The target is the BEACH-type PH domain of human lipopolysaccharide-responsive and beige-like anchor protein.

Its sequence: NLAGPVSLSTPAQLVAPSVVVKGTLSVTSSELYFEVDEEDPNFKKIDPKILAYTEGLHGKWLFTEIRSIFSRRYLLQNTALEIFMANRVAVMFNFPDPATVKKVVNYLP

Our starting minibinder: QPWRKLPDASDATPELERAWYEKLKRAAKFLDDLEQEARDDGSSANRAEGLATAAEARRNFAQYVKMVLGPGATPADVYNLQ

In silico complex, binder last:
Amino acid sequence: NLAGPVSLSTPAQLVAPSVVVKGTLSVTSSELYFEVDEEDPNFKKIDPKILAYTEGLHGKWLFTEIRSIFSRRYLLQNTALEIFMANRVAVMFNFPDPATVKKVVNYLP
Amino acid sequence: QPWRKLPDASDATPELERAWYEKLKRAAKFLDDLEQEARDDGSSANRAEGLATAAEARRNFAQYVKMVLGPGATPADVYNLQ
């Protein structure tokens, strides 16, 4: 059932090509997952066509699927990570501050 | 322990660059199609709403392009990717 205890849980934004959504990124000993904040008024107003196009809203990825992790700037701040997975999937997350980014990186493979 | 250095775009392999470019091109086409679908709607209220939706998505895309291609990049540059 579950992948084991959560090592780190942090607020994060999923940054997709057409939308940015708030949620929580959680990291365990073997996987990471994102859970969108469905109660956010900004989420509730997103057009269903955009939601259907958007990957990662409830994403779960095993560490064995991670191929590369890149640091990115979001709004000119070094607070984002792009994670490139097997099967040509890439996801991008923005975090509250650079210190949080460092914590997340320390828990990834 | 050594600080874990993350690569930046200049360290990407050709395969990763192609994946990024393909994702950008697909998103650009999705947005073009979304906008066109709104323009074709027979209801003036639906057209206005759909065009506003597409405009917001294009603003998000412009920022996404800057994250992937650099701060000087714009969505128009996506059409010049190979």

All structures and binding effects here are computed, not measured, and may be mistaken.

We begin with Thr53→Val, Asn60→Glu and Val68→Leu, in the binder's second helix. Thr53 touches target Asp47, Val68 grazes target Arg72 and Met92, and Asn60 lies against target Ser18 and Val19, hydrogen-bonding to the serine's backbone. Computed binding goes down, so the start remains the current lead. Val53 reaches target Ile50 and Leu68 stays peripheral, but Glu60 loses Val19 and the hydrogen bond. That loss may be responsible, since glutamate lacks asparagine's hydrogen-bond donor.

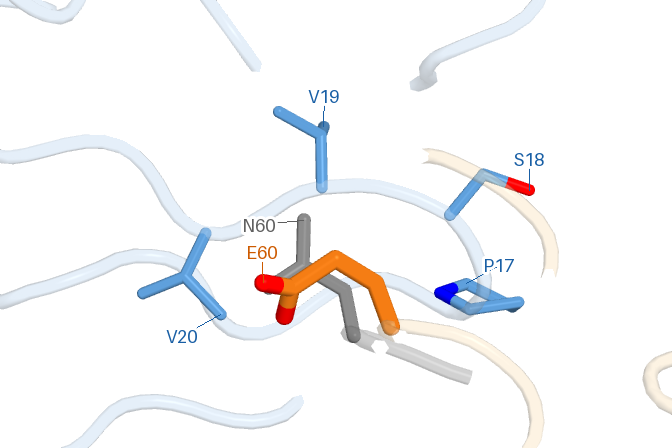
Asn60→Glu, with the old side chain in gray, the new one in orange, and target Pro17, Ser18, Val19 and Val20 in blue. These views use one predicted model apiece and draw its polar contacts as dashes; the text goes by what most predictions agree on, which may be fewer bonds.

Now take Arg4→Thr and Leu6→Val, in the binder's N-terminal loop. Arg4 meets target Val105 and bonds to the backbone of target Pro109, while Leu6 rests against target Ile69, Ser71 and Val105. The prediction hardly moves, and neither mutation is kept. Thr4 has no steady partner, but Val6 retains leucine's neighbors and adds target Phe70, which may compensate.

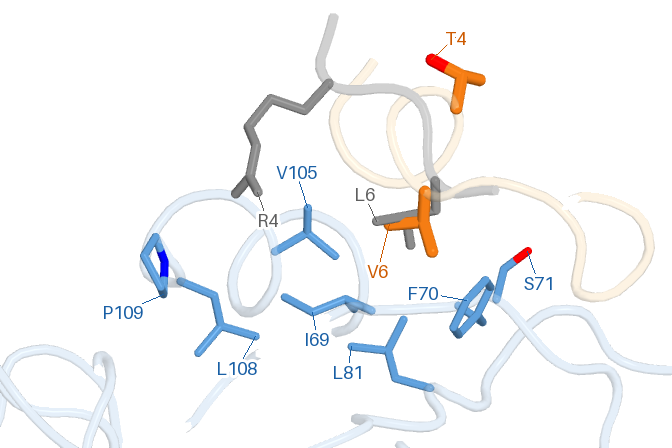
Arg4→Thr and Leu6→Val near target Ile69, Phe70, Ser71, Val105 and Pro109.

The next mutant combines Trp3→Phe, where the binder loop touches target Lys102, with Asn60→Glu, opposite target Ser18 and Val19. It comes out behind in the prediction. Phe3 still reaches Lys102, whereas Glu60 again gives up Val19 and the backbone bond. The repeat casts suspicion on Glu60, although neither mutant isolates it.

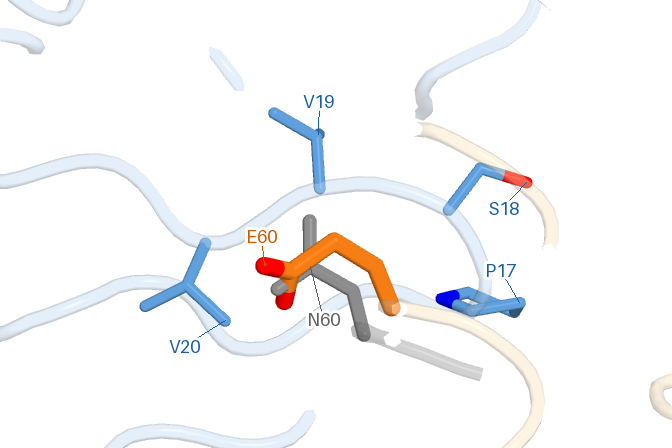
Asn60→Glu beside the target stretch from Pro17 to Val20.

Gln63→Ile changes a second-helix residue that leans on target Leu75. Computed binding goes up, and this becomes the current lead. Ile63 contacts target Tyr74 as well as Leu75, and a branched hydrocarbon probably suits this aromatic and aliphatic patch better than a polar amide does.

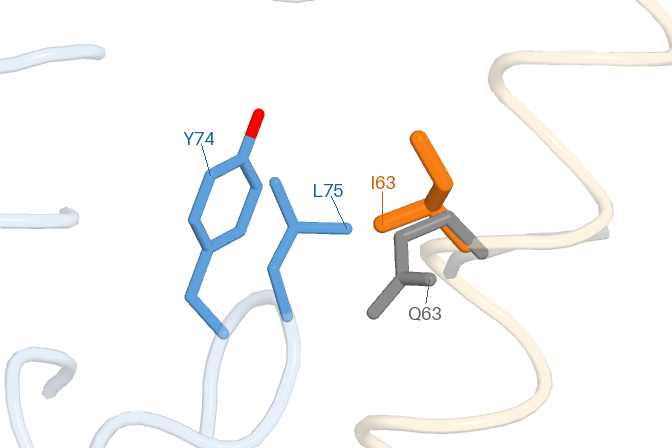
Gln63→Ile with target Tyr74 and Leu75.

On that background come Pro7→Tyr and Ala9→Pro in the loop, and Leu16→Glu in the first helix. Pro7 touches target Phe70 and shares a backbone hydrogen bond with target Ser71. Ala9 only brushes target Arg72, and Leu16 lies across target Phe70 and Phe84. The mutant comes out ahead in the prediction, and all three mutations carry forward.

Tyr7 adds contact with target Ser68 and a backbone bond to target Ile69, plausibly because tyrosine has the backbone NH that proline lacks. Pro9 settles against Arg72 and may stiffen the loop. Glu16 keeps both phenylalanines while hydrogen-bonding to Ser68. We cannot tell which mutation matters most.

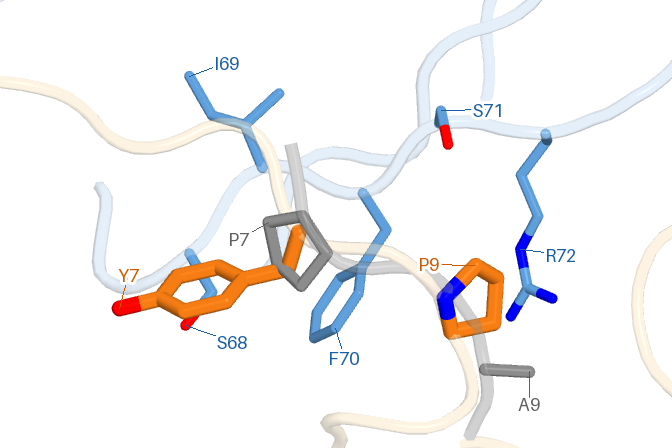
Pro7→Tyr and Ala9→Pro along target Ser68 through Arg72.

Back in the second helix, Thr53→Asn replaces a residue that now touches target Asp47 and Ile50. Computed binding holds level, and threonine stays. Asn53 hydrogen-bonds to Asp47 but lets go of Ile50, apparently an even trade.

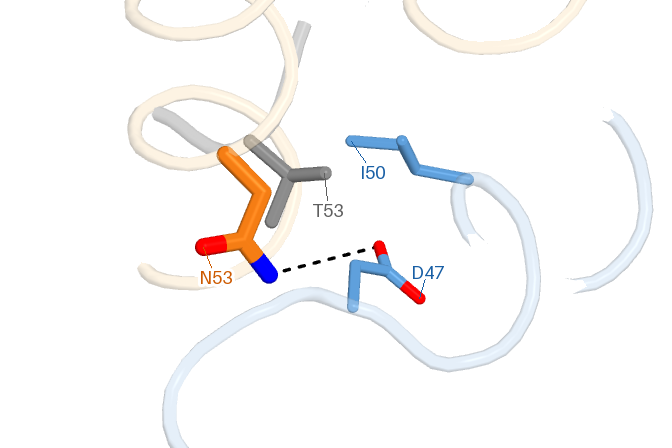
Thr53→Asn with target Asp47 and Ile50.

Consider Gln1→Gly with Leu6→Val. Gln1 has no lasting contact, and Leu6 sits among target Ile69, Phe70, Ser71 and Val105. The prediction is essentially a tie, leaving the current lead in place. Gly1 is also unattached, and Val6 reaches the same residues as leucine, suggesting that a smaller hydrophobic side chain suffices here.

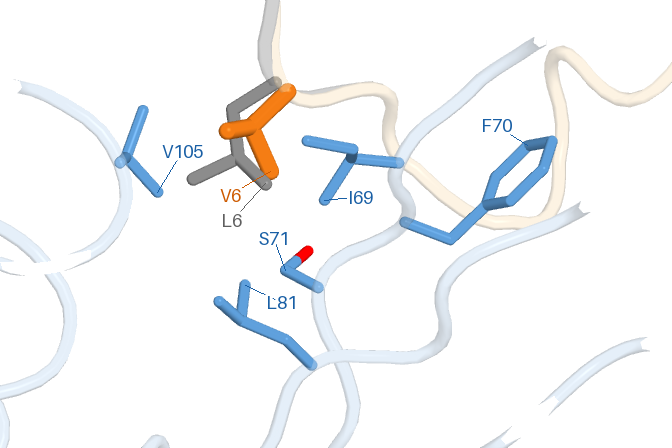
Leu6→Val among target Ile69, Phe70, Ser71, Leu81 and Val105.

Next are Ala12→Phe in the loop and Trp20→Arg in the first helix. Both original residues touch target Phe70, and Trp20 also contacts target Arg72 and hydrogen-bonds to target Glu82. Here computed binding goes down, and the pair is dropped. Phe12 finds no new partner. Arg20 touches target Phe70 and Phe84 and forms a salt bridge with Glu82, but sits near the positive Arg72. Charge repulsion could contribute, as could the added bulk at position 12.

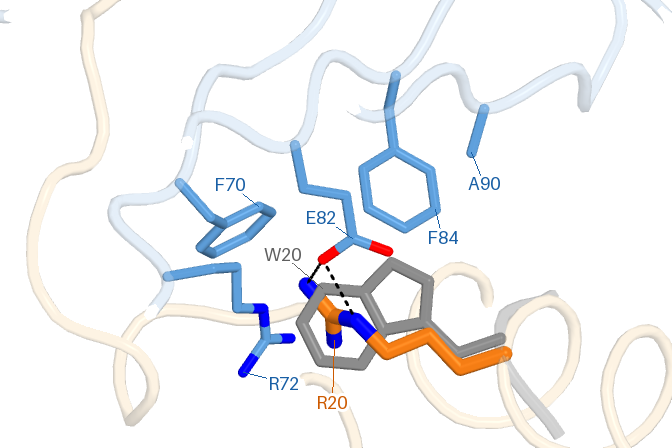
Trp20→Arg with target Phe70, Arg72, Glu82 and Phe84.

What if Trp20→Arg comes with Arg4→Thr instead? Trp20 starts with the same partners, while Arg4 now lies against target Ile66, Ile69, Leu108 and Pro109 and bonds to the target backbone at Arg67 and Pro109. This mutant draws level in the prediction and is not kept. Thr4 is disengaged, and Arg20 again pairs with Glu82 close to Arg72. So arginine does not always carry a net cost, and the previous drop may owe something to Phe12.

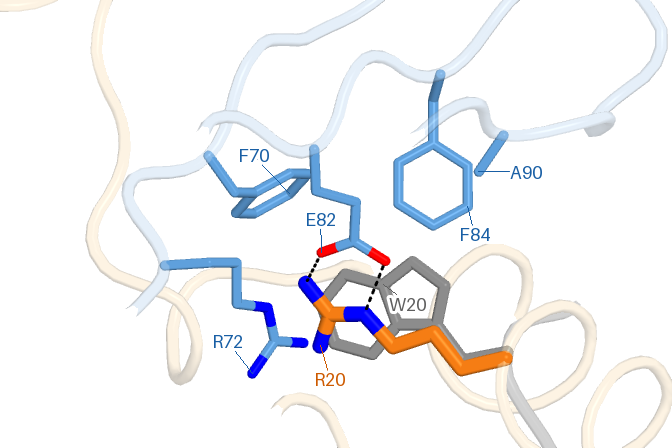
Trp20→Arg amid target Phe70, Arg72, Glu82, Phe84 and Ala90.

Another pairing, Gln1→Gly with Arg4→Thr, changes the binder's unattached tip and that same arginine beside target Leu108 and Pro109. Computed binding goes up slightly, making this the current lead. Gly1 forms backbone hydrogen bonds with target Asn106 and Leu108. Thr4 nestles against target Val105, Leu108 and Pro109 and bonds to their backbones. Neither mutation engaged like this in its earlier pairings, so perhaps flexible glycine and short threonine together let the tip lie closer.

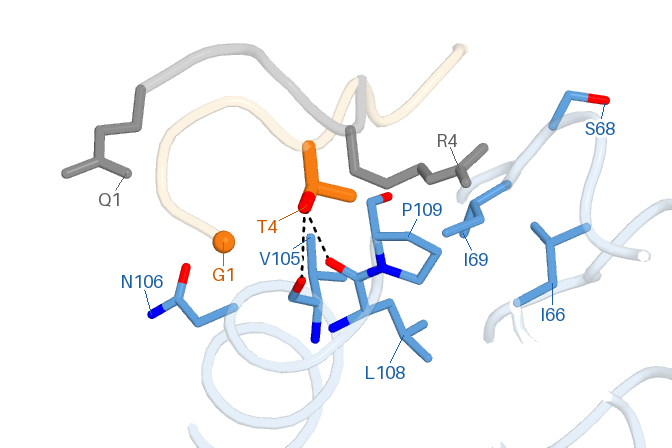
Gln1→Gly and Arg4→Thr near target Val105, Asn106, Leu108 and Pro109.

From there, Thr4→Met replaces that backbone-binding threonine, and Ala19→Tyr enlarges a first-helix residue touching target Phe84. We see little change in computed binding, and keep neither. Tyr19 extends to target Arg88, Val89 and Ala90, adding hydrogen bonds, and Met4 reaches target Phe63, Ile66 and Ile69. However, position 4 no longer bonds to Val105 or Leu108, and binder Gly1 loses its bonds too, which may cancel the gains.

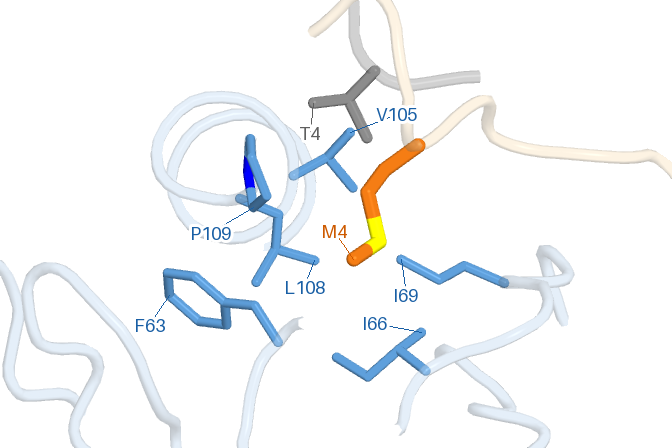
Thr4→Met with target Phe63, Ile66, Ile69, Val105, Leu108 and Pro109.

Ala57→Thr alters a second-helix residue just within reach of target Pro17, Ser18 and Ile50. It comes out neither ahead nor behind in the prediction, so alanine remains. Thr57 fits more closely against Ser18 and Ile50, but binder Thr4 loses some of its contacts, possibly offsetting that.

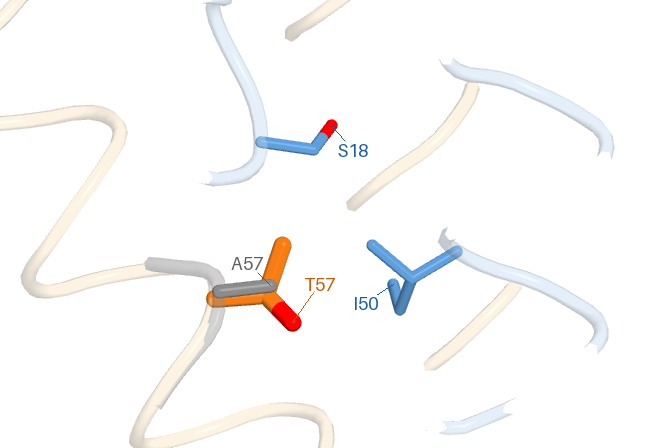
Ala57→Thr with target Ser18 and Ile50.

In the first helix we have Glu16→Val and Arg26→Leu. Glu16 bonds to target Ser68 and touches target Phe70 and Phe84, while Arg26 skims target Tyr53. Computed binding is about the same, and the current lead stands. Val16 keeps the aromatic contacts without the Ser68 bond, and the backbone of Leu26 bonds to Tyr53. The Ser68 bond thus seems dispensable, at least in this combination.

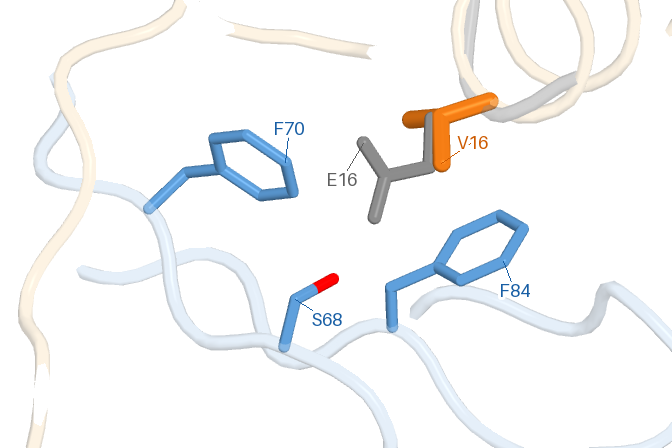
Glu16→Val with target Ser68, Phe70 and Phe84.

Ala19→Glu puts a charge where the binder's alanine meets target Phe84. The prediction stays roughly flat, and the mutation is not adopted. Glu19 retains Phe84 and forms a salt bridge with target Arg88, whose benefit may only repay the cost of stripping water from the charges.

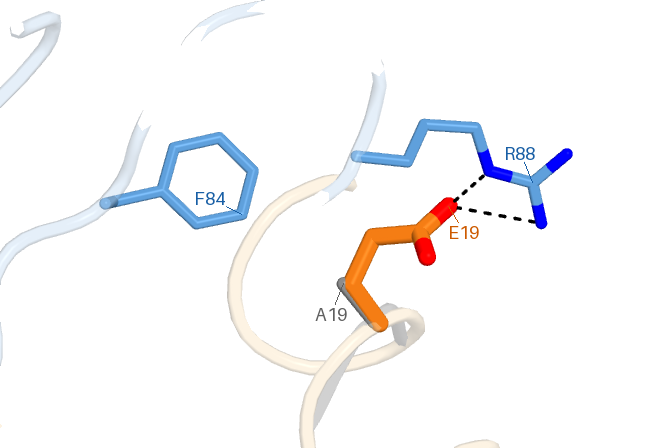
Ala19→Glu with target Phe84 and Arg88.

The best design of the series therefore carries Gln1→Gly, Arg4→Thr, Pro7→Tyr, Ala9→Pro, Leu16→Glu and Gln63→Ile. It comes out far ahead of the start in the prediction, with a confidently modelled interface.

Its sequence: GPWTKLYDPSDATPEEERAWYEKLKRAAKFLDDLEQEARDDGSSANRAEGLATAAEARRNFAIYVKMVLGPGATPADVYNLQ

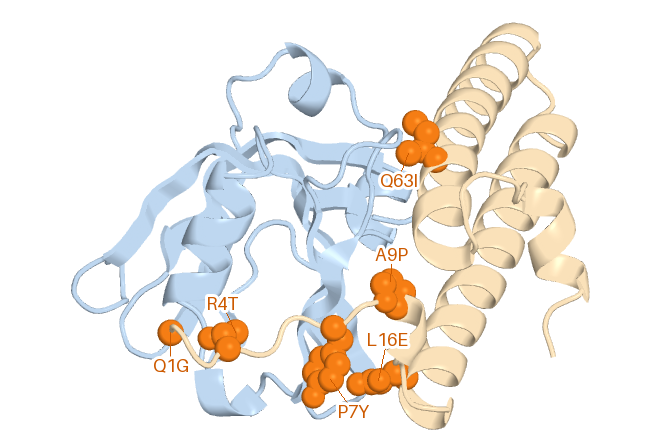
The whole final complex, with the target in pale blue, the binder in pale orange, and side chains that differ from the start as orange spheres.

So what does this target want? In the binder's loop, the predictions favor residues that let it hydrogen-bond to the target's backbone: Gly1 together with Thr4, by a slight margin, and Tyr7, introduced alongside Pro9 and Glu16. Position 6 accepts leucine or valine. In the first helix, position 16 covers target Phe70 and Phe84 with either glutamate or valine, and Trp20 offers both a broad ring and a bond to target Glu82.

In the second helix, the predictions favor hydrophobic isoleucine at 63, against target Tyr74 and Leu75, and a neutral amide at 60. Binder Phe30, Phe61, Tyr64 and Met67 supply further nonpolar contact, and Glu37 pairs with target Lys49, though these positions go untested. The predictions argue against glutamate at 60 and against combining Phe12 with Arg20, and they give no clear reward for an extra salt bridge at 19 or a hydrogen bond at 53 that sacrifices nonpolar contact.